The target is a sugar O-acyltransferase of the sialic acid O-acetyltransferase NeuD family, or possibly one domain of it.

Target sequence: MANPDLVAVGMCGNLLEIWEALEASYRITAILDDNPALQGTAFEGVPIRPMAEATAFPDARFLFLIGSERTFRIRHEIVARLGLPASRFATVVHPSAAVSRFATLGHGVGIYAGAVVTSNAVIGEHVLILPQTVVHHDVTIGACSLVGSGCILAGGVQVGERCYIGSGSRIRPGITVGGGSLVGMGAVVTRDVAPGSVVAGVPARPV

Starting minibinder: MPEFSPEFLRELRSFLAQLGLSEQFEGYDFNNPEDVSEIIQYARFYAAAGDTETSSAILEILRRHAQERARRRRRR

Backbone model:
């Protein structure tokens, strides 16, 4: 029995950190990246192709991995331009992660090594939750948000769409982080964050 | 060892400034393939938003980058 095909979108650190989990469950048939300097190259024997070639893989599932502190606000536009329905995107959970059977994971979600997603959490499509982050009960994370490593999202936290939650940050129970916001690395968020804000520090303040 | 000379990088940053894009791409490393991939995604974003002037300016940056990479590969 052959593993199903998967196409990774983005030759980036997010791909590198989930590569072994992908290999465990999938045959990785291509990596899509539009950088012309990467064309004609390969990573671990897998060819790198332009993103327009997504349509050349009709039987593959996809995982959208593009995104950084610099691009988080446009991730939704990037993935939409692939022209693929949500059902074509796989949700991938690293074998060392713990995901509650009471949690809901959207399409194209990546849950990285050692992450914990507990009861009644709702994780939107294309959310990446990097290593060792804890998502407590009743947390919601909106579509296309990036959650860094080693974060603690306390019970009932609501993260909007298209957010960047910097590694090592702590968010107190019931806090809302408005869509399009950036929470700086190591921040301790004690108050709601207005949409489109950048907050950092202990306690976090607008910057 | 860096892929591009300091002289080329200075010229590219001067070109960014001439186009009014210095702030947008401040801190980007044109020797880092992931950073170049991000610049490309911004070019596509501006084109989709109908900002053809900004998109064209970004594509020119990428054209210069690609030309310099090809030139360096031929010298190898």
């Amino acid at each position: 029995m052959a593993n199903p095909d998967l196409v990774a979108v983005g030759m980036c650190g997010n791909l590198l950190e989930i590569w072994e989990a992908l290999e465990a469950s999938y045959r990785i048939t291509a990596i899509l990246d539009d950088n012309p300097a990467l064309q004609g190259t390969a990573f671990e024997g897998v060819p790198i192709r332009p993103m327009a070639e997504a349509t050349a893989f009709p039987d593959a599932r996809f995982l959208f991995l593009i995104g950084s502190e610099r691009t988080f606000r446009i991730r939704h536009e990037i993935v939409a331009r692939l022209g693929l329905p949500a059902s074509r995107f796989a949700t991938v959970v690293h074998p060392s992660a713990a995901v509650s059977r009471f949690a809901t994971l959207g399409h194209g979600v990546g849950i990285y090594a050692g992450a914990v997603v507990t009861s009644n959490a709702v994780i939107g499509e294309h959310v990446l939750i990097l290593p060792q982050t804890v998502v407590h009960h009743d947390v919601t994370i909106g579509a296309c948000s990036l959650v860094g490593s080693g974060c603690i999202l306390a019970g009932g936290v609501q993260v909007g769409e298209r957010c960047y939650i910097g590694s090592g940050s702590r968010i107190r129970p019931g806090i809302t982080v408005g869509g399009g916001s950036l929470v700086g690395m190591g921040a301790v968020v004690t108050r709601d964050v207005a949409p489109g804000s950048v907050v950092a520090g202990v306690p976090a303040r607008p910057v | 060892m860096p892929e591009f000379s300091p002289e080329f990088l200075r010229e590219l940053r001067s070109f960014l400034a001439q186009l009014g894009l210095s702030e947008q791409f401040e801190g980007y490393d044109f020797n880092n393939p992931e950073d170049v991939s991000e610049i490309i995604q911004y070019a596509r974003f501006y084109a989709a938003a109908g900002d053809t002037e900004t998109s064209s300016a970004i594509l020119e940056i990428l054209r210069r980058h690609a030309q310099e990479r090809a030139r360096r590969r031929r010298r190898r």

All structures and changes in binding here are computer predictions, not laboratory measurements.

## Step 1: Position 49

What does the swap A49K do in the binder's third helix?

Result: The modelled interaction gets stronger. The binder's Ala49 has no steady contact, whereas the long, positive lysine forms a salt bridge with target Glu77, the likely source of the gain. Elsewhere, binder Gly27 loses its backbone hydrogen bond to target Arg70, and binder Arg44 no longer holds its charge close to that of target Arg81. This design becomes the incumbent, the best so far and the basis for further swaps.

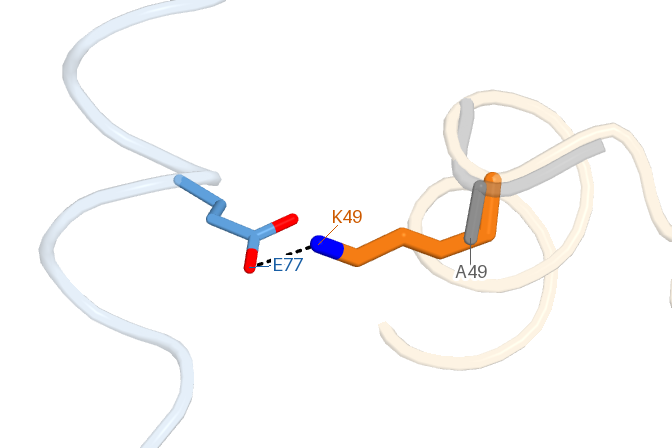
A49K beside target Glu77, with the old side chain gray, the new one orange and target residues blue. Dashes in these pictures mark polar contacts in a single prediction; the description keeps to bonds found in a majority of the models.

## Step 2: Positions 34 and 42

How do E34D and Y42I fare together in helix 3?

Result: The modelled interaction gets much weaker, and the incumbent stays. In the incumbent, Glu34 rests against target Cys12 and hydrogen-bonds to the Gly13 backbone, while Tyr42 bonds to the backbone of target Arg70 and lies against Thr71 and Ile74. With both shortened, the binder cannot be placed reliably, and this step cannot separate their effects.

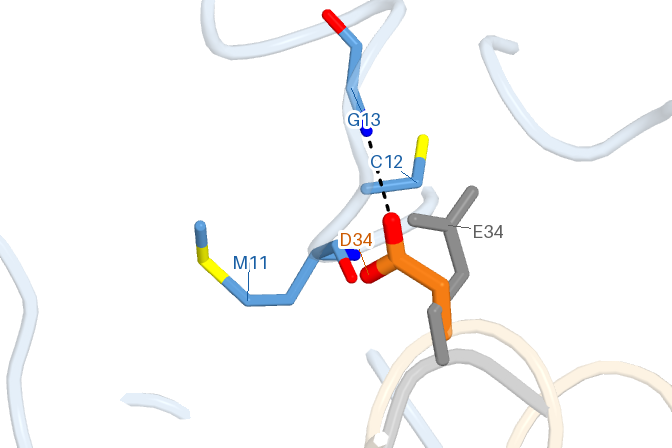
E34D with target Met11, Cys12 and Gly13.

## Step 3: Positions 33, 44 and 55

What follows from P33Q and R44H in helix 3, with S55G in helix 4?

Result: The trio is expected to hurt badly and is dropped. Binder Pro33 normally makes a backbone hydrogen bond to target Asn35, binder Arg44 pairs with target Asp34 and leans on Arg81, and binder Ser55 has no steady partner. The variant has no dependable binding position. Losing a rigid proline and gaining a flexible glycine might loosen the helices, but no swap is isolated.

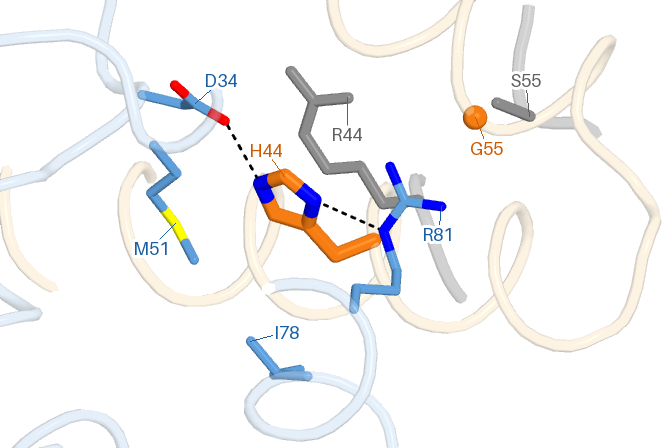
R44H and S55G, with target Asp34, Met51, Ile78 and Arg81.

## Step 4: Position 34

What about E34D by itself?

Result: The modelled interaction again weakens sharply, so the incumbent remains. No trustworthy arrangement of the complex emerges. Aspartate keeps the charge but is one carbon shorter, which suggests that the binder needs glutamate's reach to meet target Cys12 and the Gly13 backbone. This swap alone could account for step 2.

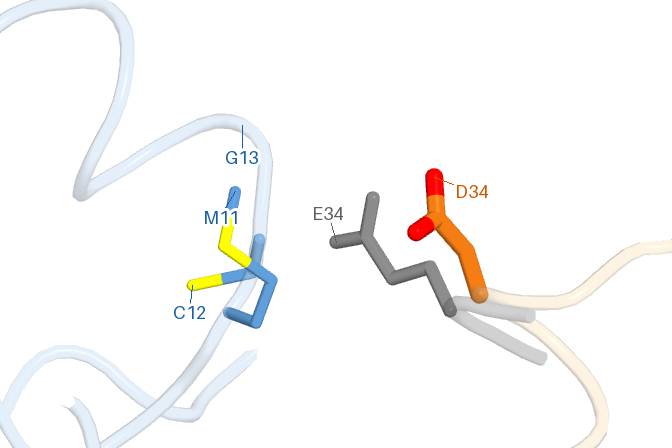
E34D near target Met11, Cys12 and Gly13.

## Step 5: Positions 41 and 44

Do Q41E and R44H, a helical turn apart, help or hurt?

Result: They are expected to hurt, and neither is kept. Binder Gln41 touches target Ile78 and hydrogen-bonds to Arg81; glutamate bonds to target Thr71 instead, also touching Ile66 and Ile78. Binder His44 trades the salt bridge with target Asp34 for a hydrogen bond and meets Met51 and Ile78.

The binder shifts, bringing its Glu38 against target Arg70 and its Ala66 against target Ala37. However, its Pro33 loses target Asn35, and its Glu34 loses target Cys12 and Gly13. Those losses may outweigh the gains.

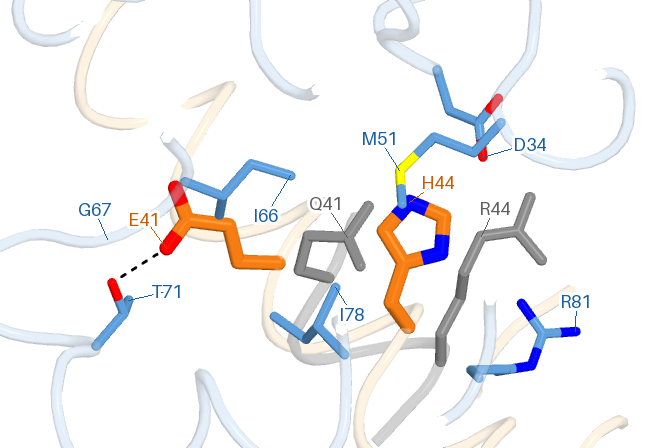
Q41E and R44H among target Asp34, Met51, Ile66, Thr71, Ile78 and Arg81.

## Step 6: Position 42

How does the binder respond to Y42R?

Result: A much weaker modelled interaction leaves the incumbent in place. The tyrosine's contacts with target Arg70, Thr71 and Ile74 give way to an uncertain placement. A positive charge is plausibly unwelcome between the target's own arginine and its nonpolar isoleucine.

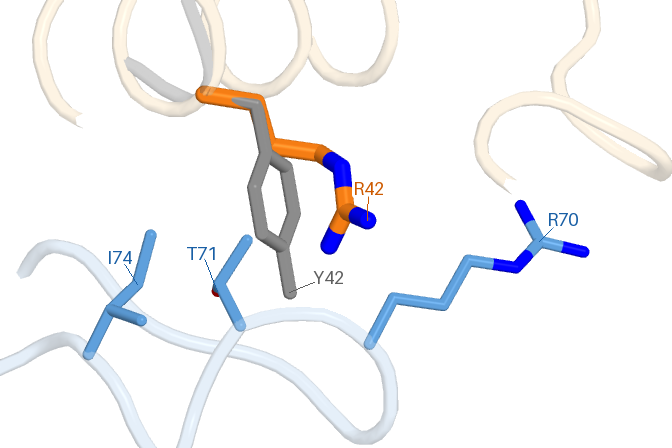
Y42R with target Arg70, Thr71 and Ile74.

## Step 7: Position 28

What happens with Y28E, in the loop before helix 3?

Result: It is expected to hurt greatly and is set aside. Binder Tyr28 lies against target Arg70. Glutamate might seem a natural partner for arginine, yet the binder finds no convincing position. The aromatic ring may offer a surface, or support for the loop, that charge cannot replace.

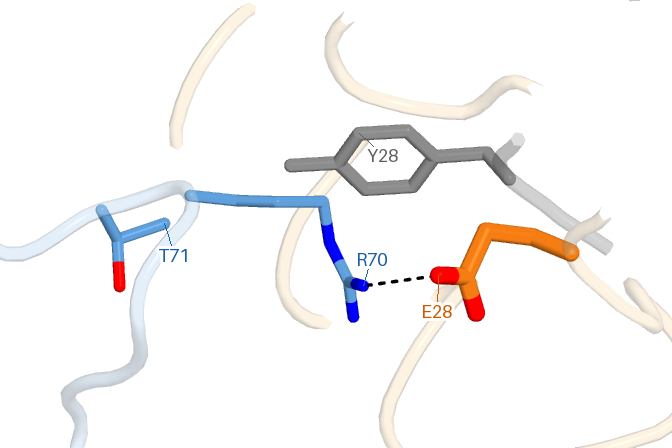
Y28E near target Arg70 and Thr71.

## Step 8: Positions 40 and 45

What comes of making two helix 3 side chains smaller, with I40A and F45L?

Result: The modelled interaction gets much stronger, and this becomes the incumbent. Binder Ile40 touches target Asp34 and Asn35, while alanine keeps only Asp34. Binder Phe45 touches target Ile74 and Glu77, while leucine keeps only Ile74. Meanwhile, in helix 4, binder Leu62 reaches target Pro36 and binder Ala66 meets target Pro36 and Ala37. Less bulk may let both helices settle against the target, though the credit belongs to the pair.

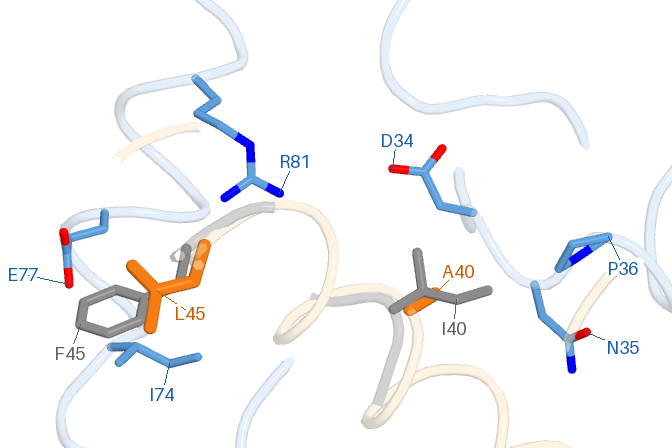
I40A and F45L with target Asp34, Asn35, Pro36, Ile74, Glu77 and Arg81.

## Step 9: Positions 38, 40 and 66

How does the binder take E38A, A40Q and A66V?

Result: Together they are expected to hurt severely, so the incumbent holds. The binder has no reliable placement. Alanine cannot supply binder Glu38's hydrogen bond to target Ser68 and offers less surface to Thr71. The other swaps add bulk where binder alanines meet target Asp34, Pro36 and Ala37. Lost bonding, crowding or both could be responsible.

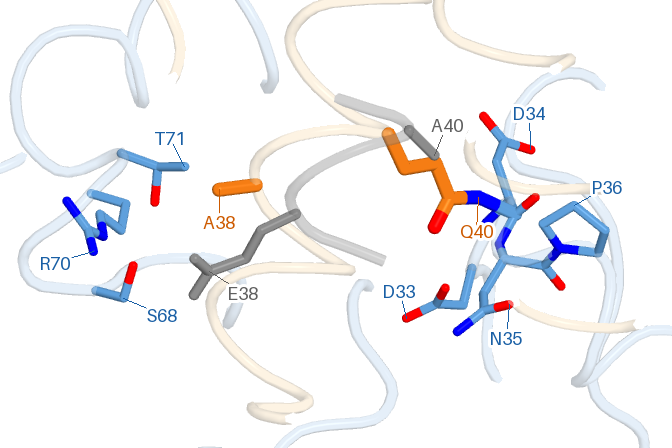
E38A and A40Q near target Asp34, Asn35, Ser68 and Thr71.

## Step 10: Position 42

What does Y42I do alone?

Result: The modelled interaction is essentially unchanged, and the swap is not adopted. Isoleucine gives up the tyrosine's contacts with target Arg70 and Thr71 and only grazes Ile74. Binder Gln41 perhaps compensates, gaining a hydrogen bond to target Asp34 and contacts with Met51 and Ile66. The tyrosine therefore appears dispensable in this design.

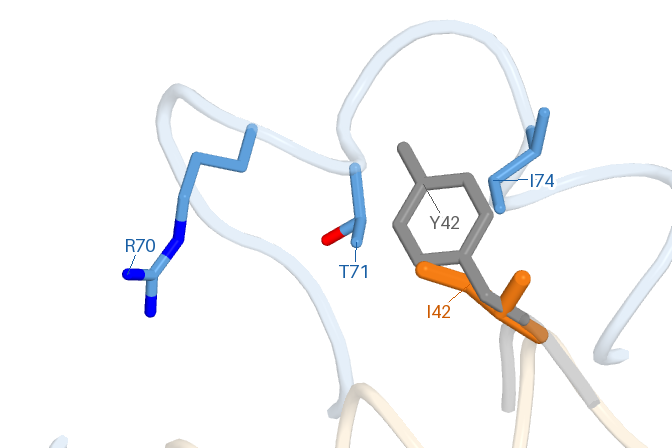
Y42I beside target Arg70, Thr71 and Ile74.

## Step 11: Positions 34 and 44

How does the incumbent fare with E34D and R44H?

Result: The modelled interaction gets weaker, and both are discarded. Binder Asp34 only brushes target Met11, Cys12 and Gly13, without glutamate's hydrogen bond, which fits the idea that length matters. Binder His44 still touches target Arg81, but a hydrogen bond replaces the salt bridge to target Asp34. Binder Gln41 also bonds to that aspartate. Either swap may contribute to the decline.

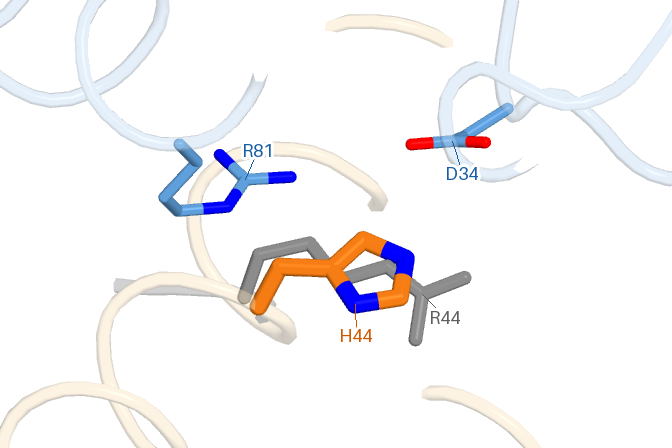
R44H with target Asp34 and Arg81.

## Step 12: Position 73

Does R73Y, near the end of helix 4, make a difference?

Result: It is expected to hurt and is not kept. Binder Arg73 has only a marginal contact with target Thr41, and tyrosine has no steady one. So small a change in contacts does not explain the result.

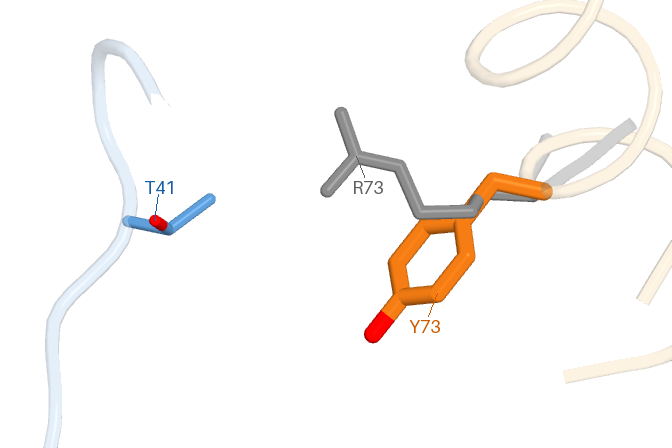
R73Y near target Thr41.

## Step 13: Positions 38, 42 and 49

What is the effect of E38D, Y42M and K49E, all along helix 3?

Result: The modelled interaction becomes far weaker, and the incumbent stands. The complex has no clear arrangement. Binder Asp38 may fall short of target Ser68, and methionine cannot reproduce the tyrosine's bond to target Arg70. Binder Lys49 by now only skims target Glu77, but glutamate would put like charges near each other. Their individual shares are unknown.

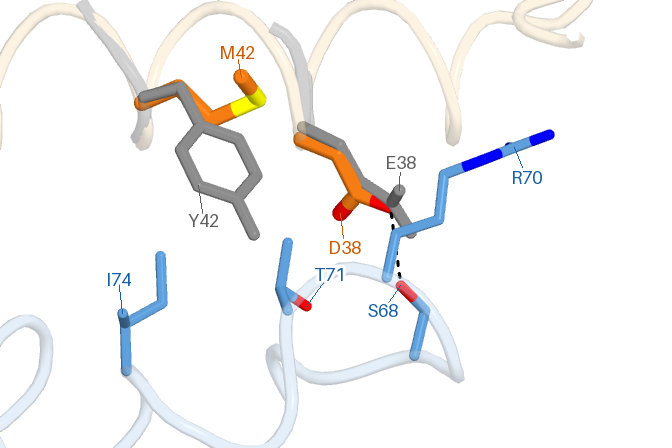
E38D and Y42M with target Ser68, Arg70, Thr71 and Ile74.

## Step 14: Positions 40, 44 and 69

Where do A40L, R44L and R69N lead?

Result: They are expected to hurt considerably, and none is carried forward. The binder's position becomes uncertain. Two leucines now occupy sites that faced the charged target Asp34, adding bulk at one and removing a salt bridge at the other, plausibly a poor match. Binder Arg69 has only a faint contact with target Ala37 to lose, though its swap cannot be cleared.

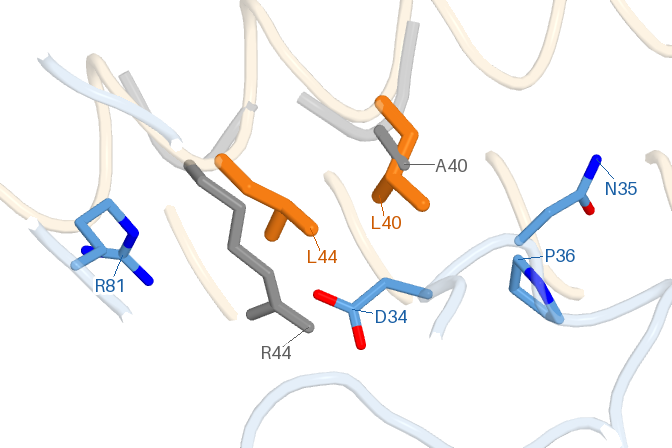
A40L and R44L near target Asp34, Asn35, Pro36 and Arg81.

## Step 15: Position 45

What if the binder's leucine shrinks through L45V?

Result: The modelled interaction weakens, so leucine stays. Valine still touches target Ile74. Binder Ser37 gains a hydrogen bond to target Asn35, and binder Gln41 and Arg44 reach target Ile66 and Met51, respectively, but the glutamine loses its bond to target Arg81. Valine's shorter reach and lower preference for helices may both count against it.

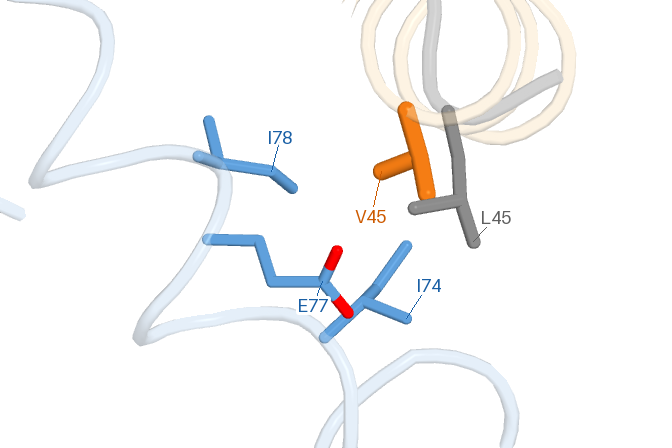
L45V with target Ile74, Glu77 and Ile78.

## Step 16: Positions 26, 27 and 37

How do the loop swaps E26D and G27D combine with S37Y in helix 3?

Result: The set is expected to hurt heavily, leaving the incumbent unchanged. No credible binding position remains. Binder Glu26 has no steady contact and binder Gly27 only brushes target Arg70, but binder Ser37 hydrogen-bonds to target Asp33. A tyrosine may not fit in that serine's place, although losing the loop's flexible glycine could matter too.

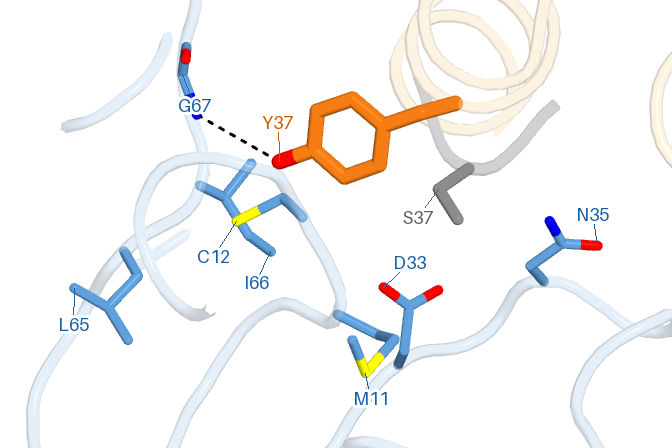
S37Y among target Met11, Cys12, Asp33, Asn35, Leu65, Ile66 and Gly67.

## Step 17: Positions 41, 42 and 44

What do Q41A, Y42I and R44H do together?

Result: The modelled interaction gets stronger, making this the incumbent. Binder Ala41 keeps target Ile78 but gives up the hydrogen bond to Arg81. Binder Ile42 retains only target Ile74, and binder His44 rests on target Asp34 and Arg81 without a salt bridge. In exchange, binder Glu38 gains a hydrogen bond to target Thr71, and binder Leu45 reaches target Ile78 and Arg81.

Smaller side chains may let their neighbours fit more closely. Y42I is neutral alone and R44H appears in earlier weaker designs, so the gain can be assigned only to the combination.

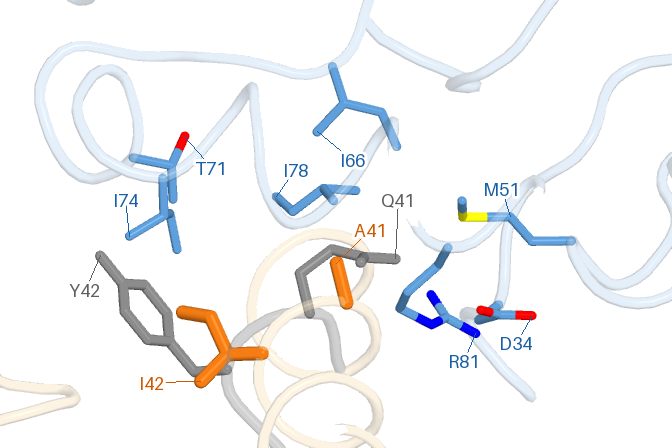
Q41A and Y42I with target Asp34, Thr71, Ile74, Ile78 and Arg81.

## Step 18: Positions 18 and 31

What about Q18R in helix 1, with N31G in the loop before helix 3?

Result: The modelled interaction gets far weaker, and the incumbent is retained. Neither position has a steady target contact before or after, so contacts offer no explanation. An effect on the binder's own fold is possible.

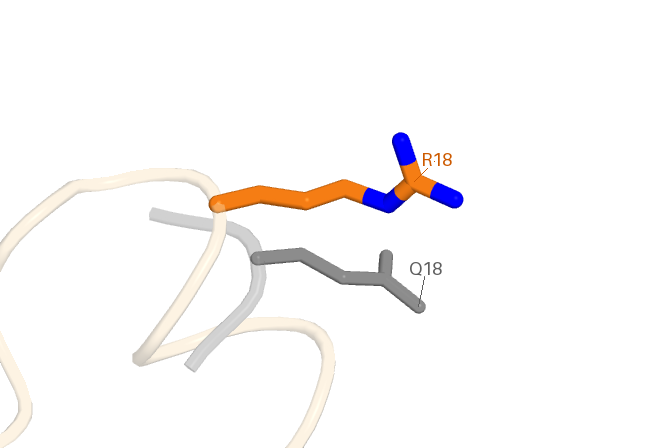
Q18R, with no target residue near enough to be drawn.

## What the predictions favor

The best design comes from step 17 and carries I40A, Q41A, Y42I, R44H, F45L and A49K. Its interface is predicted with confidence, and its modelled interaction is much stronger than the starting design's.

Final sequence: MPEFSPEFLRELRSFLAQLGLSEQFEGYDFNNPEDVSEIAAIAHLYAAKGDTETSSAILEILRRHAQERARRRRRR

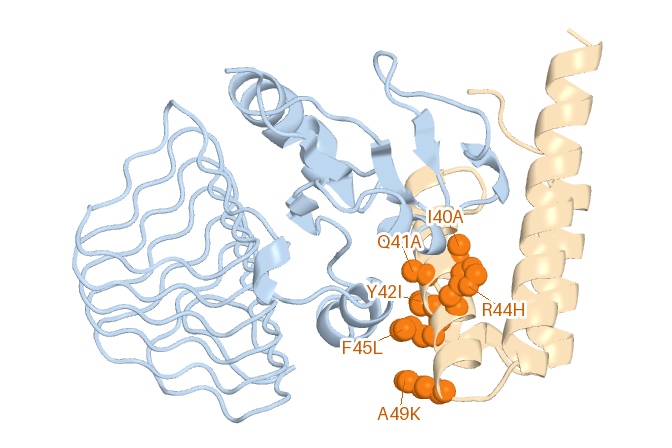
The final complex, with the target pale blue, the binder pale orange and side chains that differ from the start as orange spheres.

The predictions favor a binder whose third helix carries most of the interface, beginning with precise polar contacts. Binder Glu34 needs its full length to reach the target's Gly13 backbone. Binder Ser37 bonds to target Asp33 and Asn35, and binder Glu38 to target Ser68 and Thr71; both seem worth keeping, though they are changed only in combinations. Target Arg70 is met by the binder's aromatic Tyr28, acidic Asp35 and Gly27 backbone.

Farther along, the favored side chains are modest in size: binder Ala40 and His44 against target Asp34, and binder Ala41, Ile42 and Leu45 over target Ile74 and Ile78. Binder Lys49 supplies a positive partner for target Glu77, while binder Leu62 and Ala66 add nonpolar contact around target Pro36.

In the binder, the predictions argue against aspartate at 34, glutamate at 28, arginine at 42 and valine at 45. Less certainly, they discourage bulk at 37, 40 and 66 and a negative charge at 49. Even positions with little or no target contact should not be assumed free to change.